Client: The target is ubiquitin-conjugating enzyme E2 2: MSTAARRRLMRDFKRMQTDPPAGVSASPVPDNVMTWNAVIIGPADTPFEDGTFRLVMHFEEQYPNKPPAVKFISEMFHPNVYATGELCLDILQNRWSPTYDVAAVLTSIQSLLNDPNTGSPANVEASNLYKDNRKEYTKRVRETVEKSWLD

The starting minibinder is: QNLDEYLSEEDAENLIAEIREIFSGVESEEDQELVDSFIRFIRQLPHILTFRQVLRMIGRIARIIARRQQ

Predicted starting complex, target first:
């Protein structure tokens, strides 16, 4: 019997196939609809431009009433991304809504790349460079863009 | 021509052929793997890439390889 979470994830997958947000791709891994691979292309006119950043998303059976767990697999240098690849984003925590879907989550992460929140940093070094030495911040981010092309 | 269009599967295969020719002289295993990884990405996910993005990435990869040869 299919669960409510699994039925919702099939709807989310259909949207990703037919009306994806620009610059993102996501799909379930082959044997597990509750785990997805995603790719976000770094937005134009940001230090992340043209990066091919890979993420994994894990869903629980309470989805969409609980947010997915989202983690960058690609190495990231961003104020709101932990060294583990986990990210600090309010819609994945206390601002989650069951109306959000995979497309909305990925779009919000794209926006976070362009608009870091320095008030609650996950990576203090990246946050300090973003605030105090934007040139060095950009250089460090560009290095991760190049690394992303190697998988 | 229209650099802001997303790649079709046919566009991807045509660009891959050009990329292989552009980088045909690459000798080091590290640089060959960079080119191969780029080709794999284009083949797997062409629909999230524009021509402009691919051209920028080609130029950047060429600069990385040239720097390593020095």
């Amino acid at each position: 019997m299919s669960t409510a979470a699994r039925r919702r994830l099939m709807r989310d997958f259909k949207r990703m196939q037919t009306d994806p947000p620009a610059g993102v791709s996501a799909s379930p891994v082959p044997d597990n609809v509750m785990t997805w691979n995603a790719v976000i292309i770094g937005p134009a006119d940001t230090p992340f431009e043209d990066g091919t950043f890979r993420l994994v998303m894990h869903f629980e059976e309470q989805y969409p009433n609980k947010p997915p767990a989202v983690k960058f697999i690609s190495e990231m240098f961003h104020p709101n991304v932990y060294a583990t690849g986990e990210l600090c984003l309010d819609i994945l925590q206390n601002r989650w809504s069951p109306t959000y879907d995979v497309a909305a989550v990925l779009t919000s992460i794209q926006s976070l790349l362009n608009d870091p929140n320095t008030g609650s940093p996950a990576n203090v070094e990246a946050s300090n460079l973003y605030k105090d030495n934007r040139k060095e911040y950009t250089k460090r981010v560009r290095e991760t863009v190049e690394k992303s092309w190697l998988d | 021509q229209n650099l802001d269009e997303y790649l079709s599967e046919e566009d991807a295969e045509n660009l891959i052929a050009e990329i292989r020719e552009i980088f045909s002289g690459v000798e080091s295993e590290e640089d060959q793997e960079l080119v191969d990884s780029f080709i794999r990405f284009i083949r797997q996910l062409p629909h999230i890439l524009t021509f402009r993005q691919v051209l920028r990435m080609i130029g950047r990869i060429a600069r990385i390889i040239a720097r390593r040869q020095q």

Consultant: Every structure and effect discussed here is a model's prediction, plausible but unverified by experiment.

Client: What happens to affinity when S37→R + R40→L + Q53→M enters the binder?

Consultant: Predicted affinity falls sharply. Binder S37 hydrogen-bonds to the backbone of target W149, whereas arginine bonds to that of L150. Position 40 stays out of contact, and M53 adds target I41 to its contact with D50. Meanwhile, binder F41 shifts from target V39 and I41 toward W149, and binder L45 loses V39. That hydrophobic disruption may be the cost, but no single substitution can be blamed.

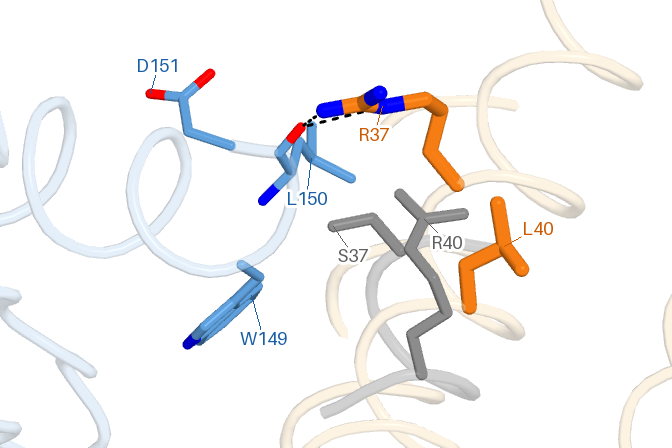
S37→R and R40→L are shown near target W149, L150 and D151, with old side chains gray, new ones orange and target residues blue. Only one of the repeated predictions is pictured each time, with dashes for its possible hydrogen bonds; the text goes by what most predictions agree on, which may be fewer bonds.

Client: Does I61→Y undermine what the reference, our best design so far, does well?

Consultant: Yes, severely, in the model. Tyrosine in the binder's third helix keeps isoleucine's contact with target W149 and adds a hydrogen bond to its backbone. However, binder S37 loses its own bond there and its contact with target L150, so the larger ring probably displaces a useful neighbor.

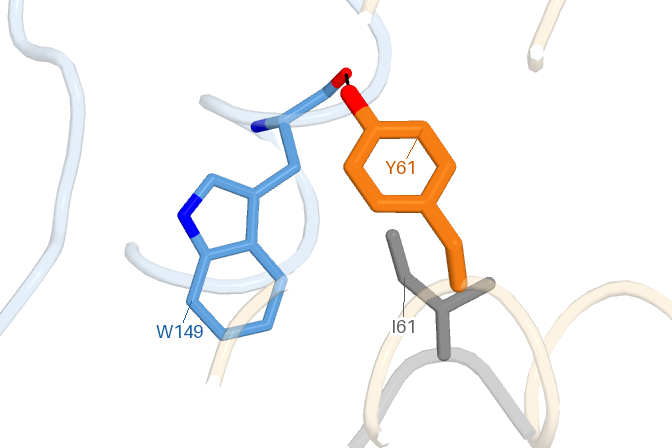
I61→Y is shown beside target W149.

Client: Would R60→I be a step backward?

Consultant: Yes, predicted binding worsens greatly. Binder R60 forms a salt bridge with target E146 and lies against W149. Isoleucine cannot pair with a charge, but this variant cannot be placed reliably on the target, so the cause is uncertain.

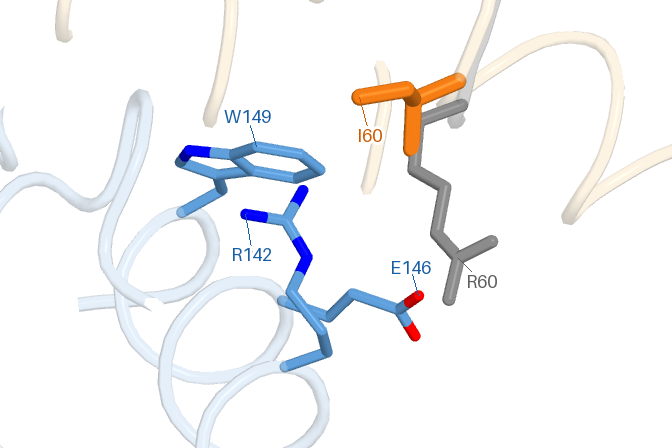
R60→I is shown with target R142, E146 and W149.

Client: What does R60→H do to affinity?

Consultant: Computed affinity drops steeply. Histidine still touches target W149 but gives up the E146 bridge. Binder I48 gains target V24, yet binder M57 and I61 both lose W149, and S37 loses L150. A rigid ring here seems to unsettle the packing around the tryptophan.

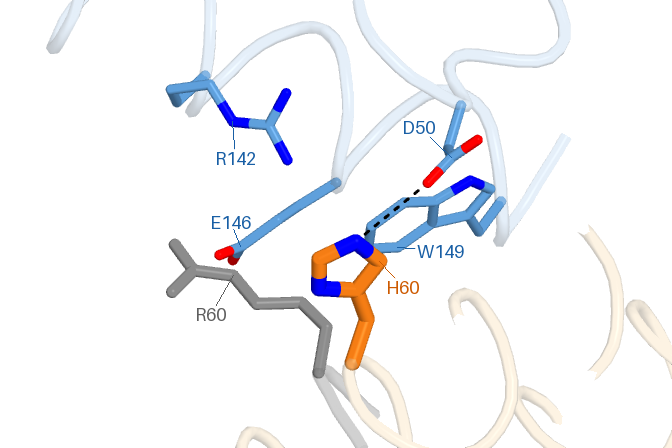
R60→H is shown with target D50, R142, E146 and W149.

Client: Does L45→F undercut the reference?

Consultant: No, it is predicted to build on it, and becomes the new reference. Leucine in the binder's loop touches only target V39, while phenylalanine also reaches S25, and binder I48 picks up target V24. The broad ring likely covers these target strands more fully.

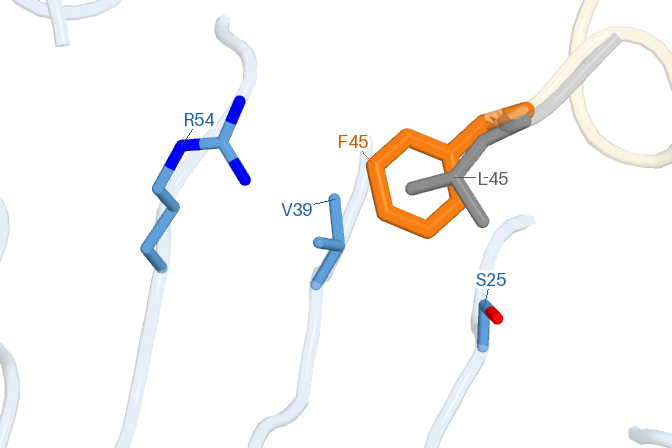
L45→F is shown with target S25, V39 and R54.

Client: Would L49→F set the binder back?

Consultant: Yes, a long way, by the prediction. Binder L49, in the same loop, only grazes target I41. Phenylalanine settles against I41 and T52, but binder F41 loses target I41 and binder S37 loses L150. The new ring may compete for surface that F41 already occupies.

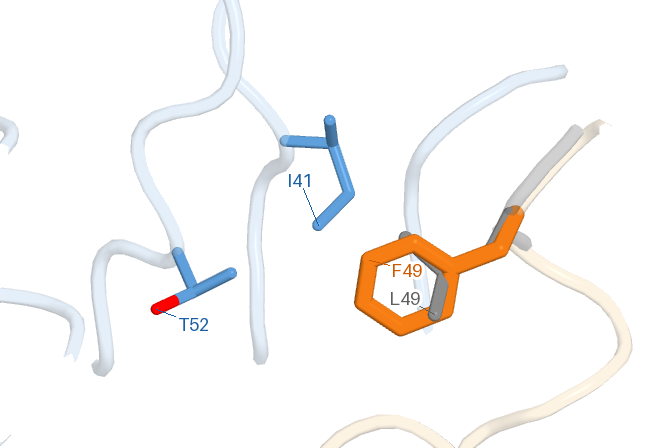
L49→F is shown with target I41 and T52.

Client: How does affinity respond to F41→S + R56→A + I61→W?

Consultant: It is expected to plunge, and the model finds no dependable binding arrangement. In the reference, binder F41 covers target V39, I41 and T52, R56 pairs with target E49 and D50, and I61 meets target W149. The variant removes a ring, removes a charge and adds bulk all at once, so their effects cannot be separated.

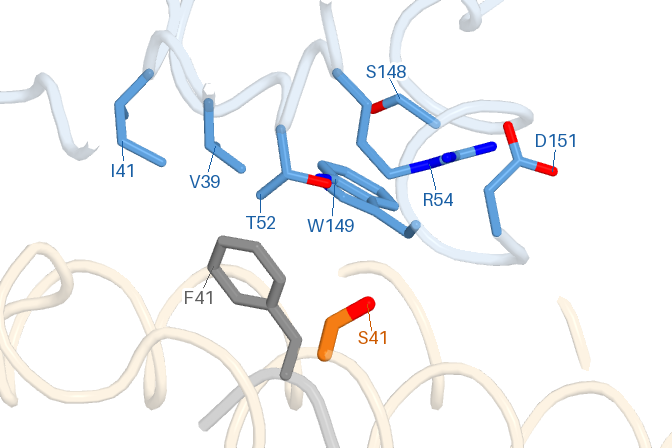
F41→S is shown with target residues including V39, I41 and T52.

Client: Does R67→K weaken what the reference has?

Consultant: No, it keeps pace in the prediction, and R67 stays. Arginine in the third helix bridges to target E146, while lysine finds no lasting partner, and binder I64 slips off target W149. Those contacts appear dispensable.

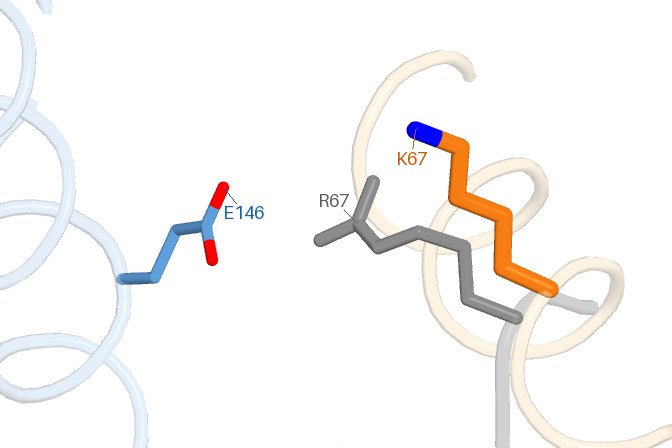
R67→K is shown beside target E146.

Client: Would L34→A be a step backward?

Consultant: No, more like standing still for predicted binding, so L34 remains. Leucine in the second helix touches target W149 and L150, and alanine keeps only L150. Binder S37 also loses its hydrogen bond, R56 its packing against target E49, and I64 its contact with W149. The contacts do not explain why this costs so little.

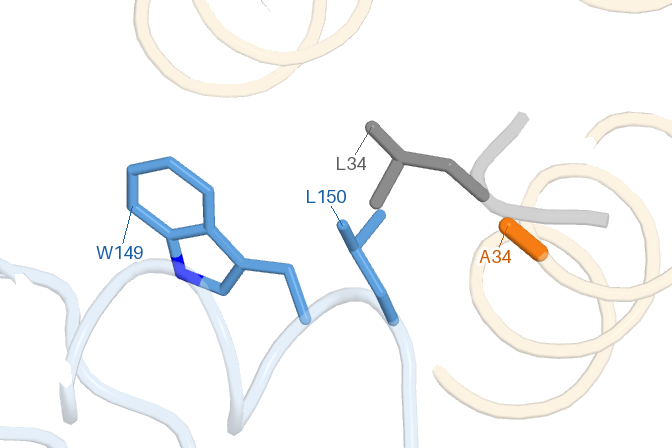
L34→A is shown with target W149 and L150.

Client: What happens to affinity with E21→R + R60→K + R68→Q?

Consultant: Predicted affinity rises, and all three enter the reference. Binder positions 21 and 68 have no persistent target contact before or after. In the outgoing reference, R60 sits near the like-charged target R142. Lysine instead bridges to target E49 and D50 while keeping W149. Trading repulsion for attraction is a plausible reason, though this variant cannot assign the credit.

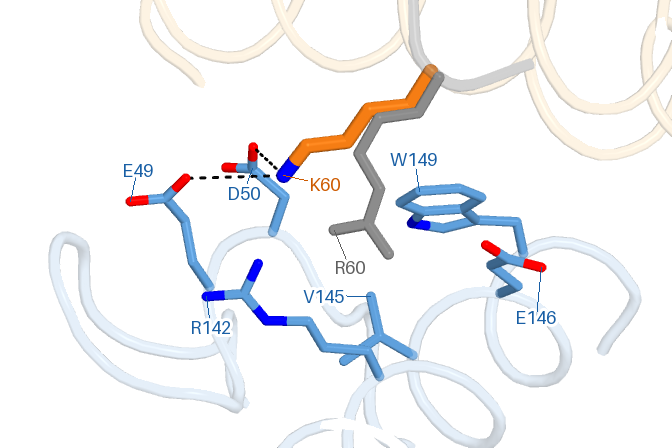
R60→K is shown with target residues including E49, D50, R142 and W149.

Client: Does S37→V undermine the new reference?

Consultant: Yes, heavily, according to the model. Valine keeps the contact with target L150 but has no hydroxyl to bond with the W149 backbone. Since that bond also disappears harmlessly with L34→A, the trouble may include placing a branched, nonpolar group against a polar backbone.

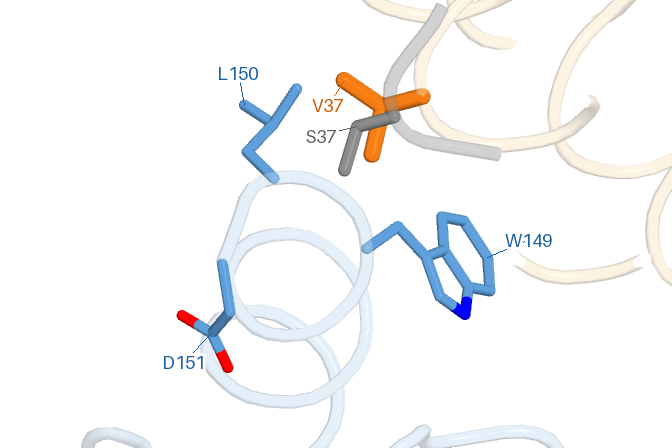
S37→V is shown with target W149, L150 and D151.

Client: Would E29→P cost the binder ground?

Consultant: No, predicted binding stays about level, and E29 is retained. Neither residue engages the target. Proline often disrupts helices, but is probably tolerated this near the start of the second helix.

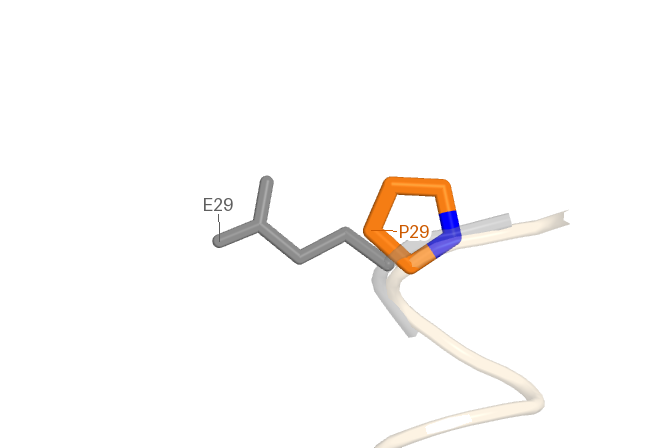
E29→P is shown with no target residue close enough to draw.

Client: Where does affinity go with F41→R?

Consultant: Far down, in the prediction. Arginine hydrogen-bonds to target T52 and S148 and bridges to D151, but abandons V39 and I41 and approaches the positive R54. Binder S37 switches its bond to target L150, Q53 gains one to D50, and K60 loses its E49 bridge. The new polar contacts apparently cannot replace a ring covering hydrophobic surface.

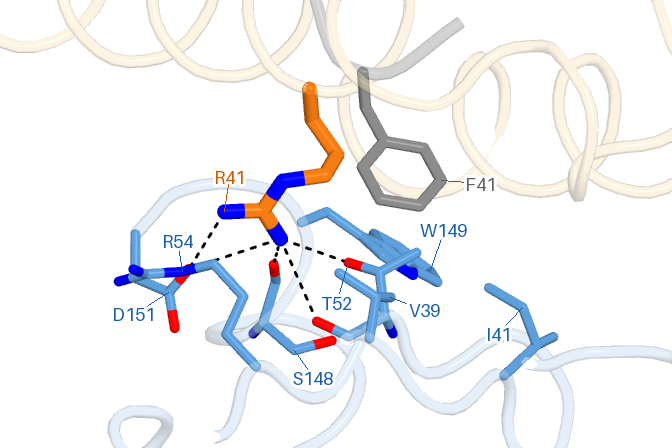
F41→R is shown with target V39, I41, T52, R54, S148, W149 and D151.

Client: Does K60→S erode the reference's strengths?

Consultant: No, it is predicted to keep pace, and K60 stays. Serine still touches target W149, although the E49 and D50 bridges vanish and binder I61 loses W149. So those bridges seem optional. Given isoleucine and histidine in the earlier background, position 60 may care more about avoiding branched or ring-shaped bulk than about charge.

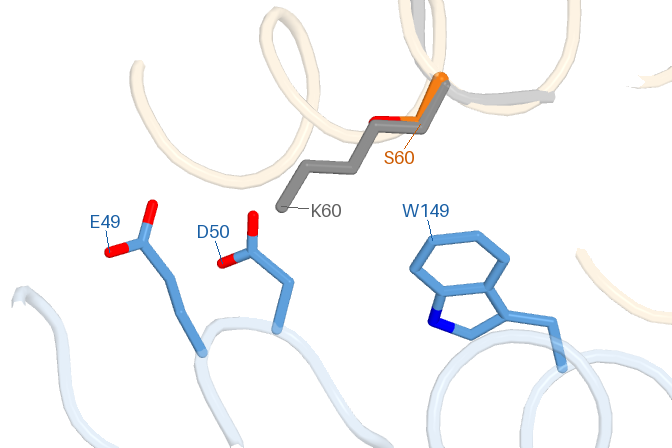
K60→S is shown with target E49, D50 and W149.

Client: Would I48→F be a move backward?

Consultant: Yes, modelled binding is much worse. Both residues at this binder loop position touch target G23, V24, S25, V39 and I41, so the contacts offer no explanation. The ring may simply fit this spot less well.

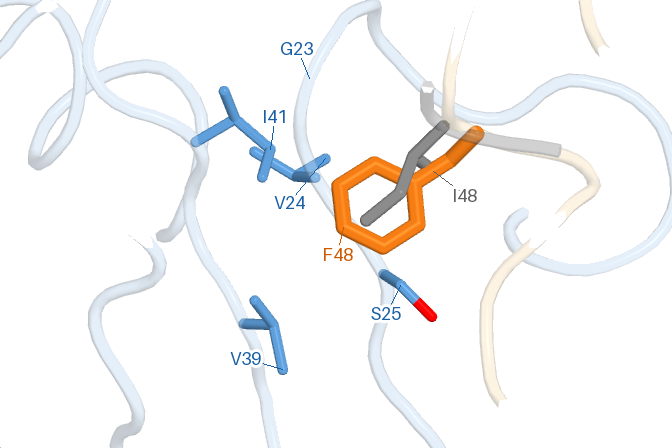
I48→F is shown with target G23, V24, S25, V39 and I41.

Client: What becomes of affinity with R56→E?

Consultant: Computed affinity falls drastically. Binder R56 lies against target E49 and D50 and forms salt bridges with both. Glutamate puts a negative charge beside that acidic pair, likely turning attraction into repulsion, and binder M57 loses target W149.

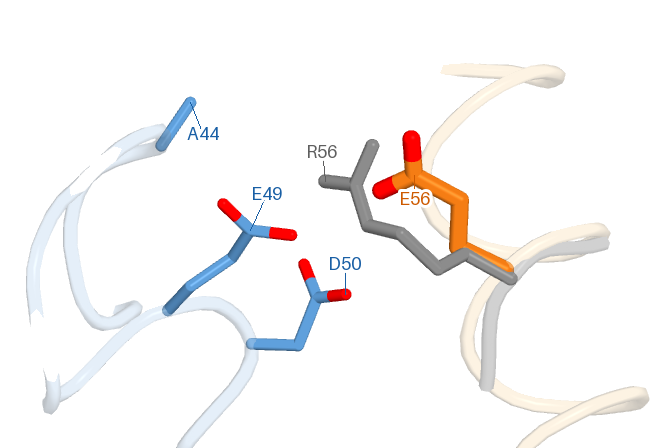
R56→E is shown with target A44, E49 and D50.

Client: Does I64→V undermine the reference?

Consultant: No, the model has it building on the reference, and it is carried forward. Isoleucine in the third helix touches target E146 and W149, while the shorter valine touches only E146. Relief of crowding is possible, but the contacts do not account for the gain.

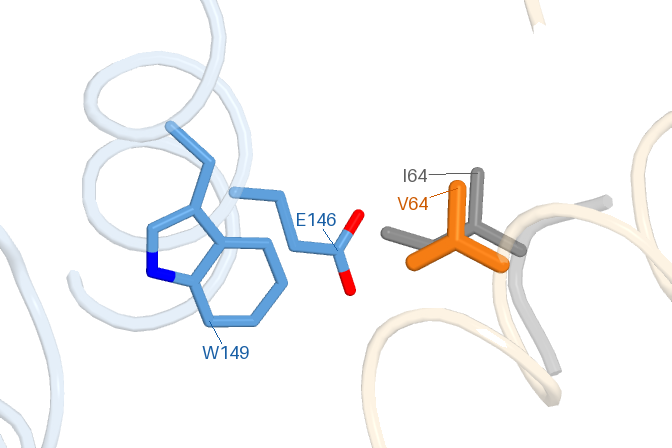
I64→V is shown with target E146 and W149.

Client: Which design is best overall?

Consultant: The one carrying E21→R + L45→F + R60→K + I64→V + R68→Q, predicted to bind far better than the start, with a confidently modelled interface: QNLDEYLSEEDAENLIAEIRRIFSGVESEEDQELVDSFIRFIRQFPHILTFRQVLRMIGKIARVIARQQQ

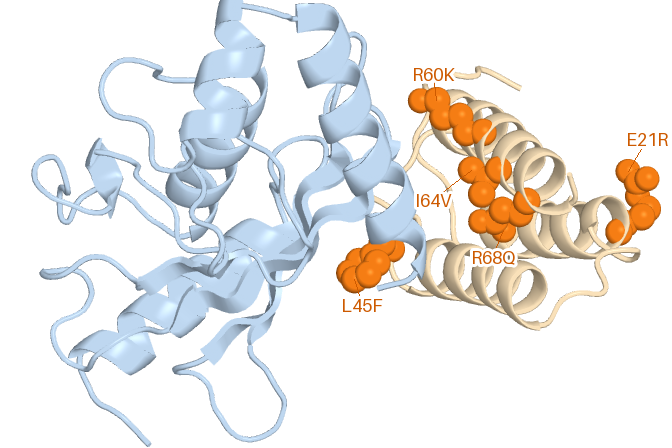
The final complex shows the target in pale blue, the binder in pale orange and side chains that differ from the start as orange spheres.

Client: What does this target want from a binder?

Consultant: The predictions favor hydrophobic cover for the target strands around S25, V39, I41 and T52, supplied by aromatic rings at binder positions 41 and 45 and isoleucine at 48. Around target W149 and L150, they favor a small polar serine at binder 37, with M57 and I61 against the tryptophan and a compact valine nearby at 64. Target E49 and D50 call for a positive charge at binder 56. Position 60 accepts lysine or serine, and 29, 34 and 67 tolerate the changes tried.

They disfavor added aromatic bulk at binder 48, 49 or 61, arginine at 41, valine at 37, isoleucine or histidine at 60, and an acid at 56. New contacts tend not to pay when they displace the packing already in place.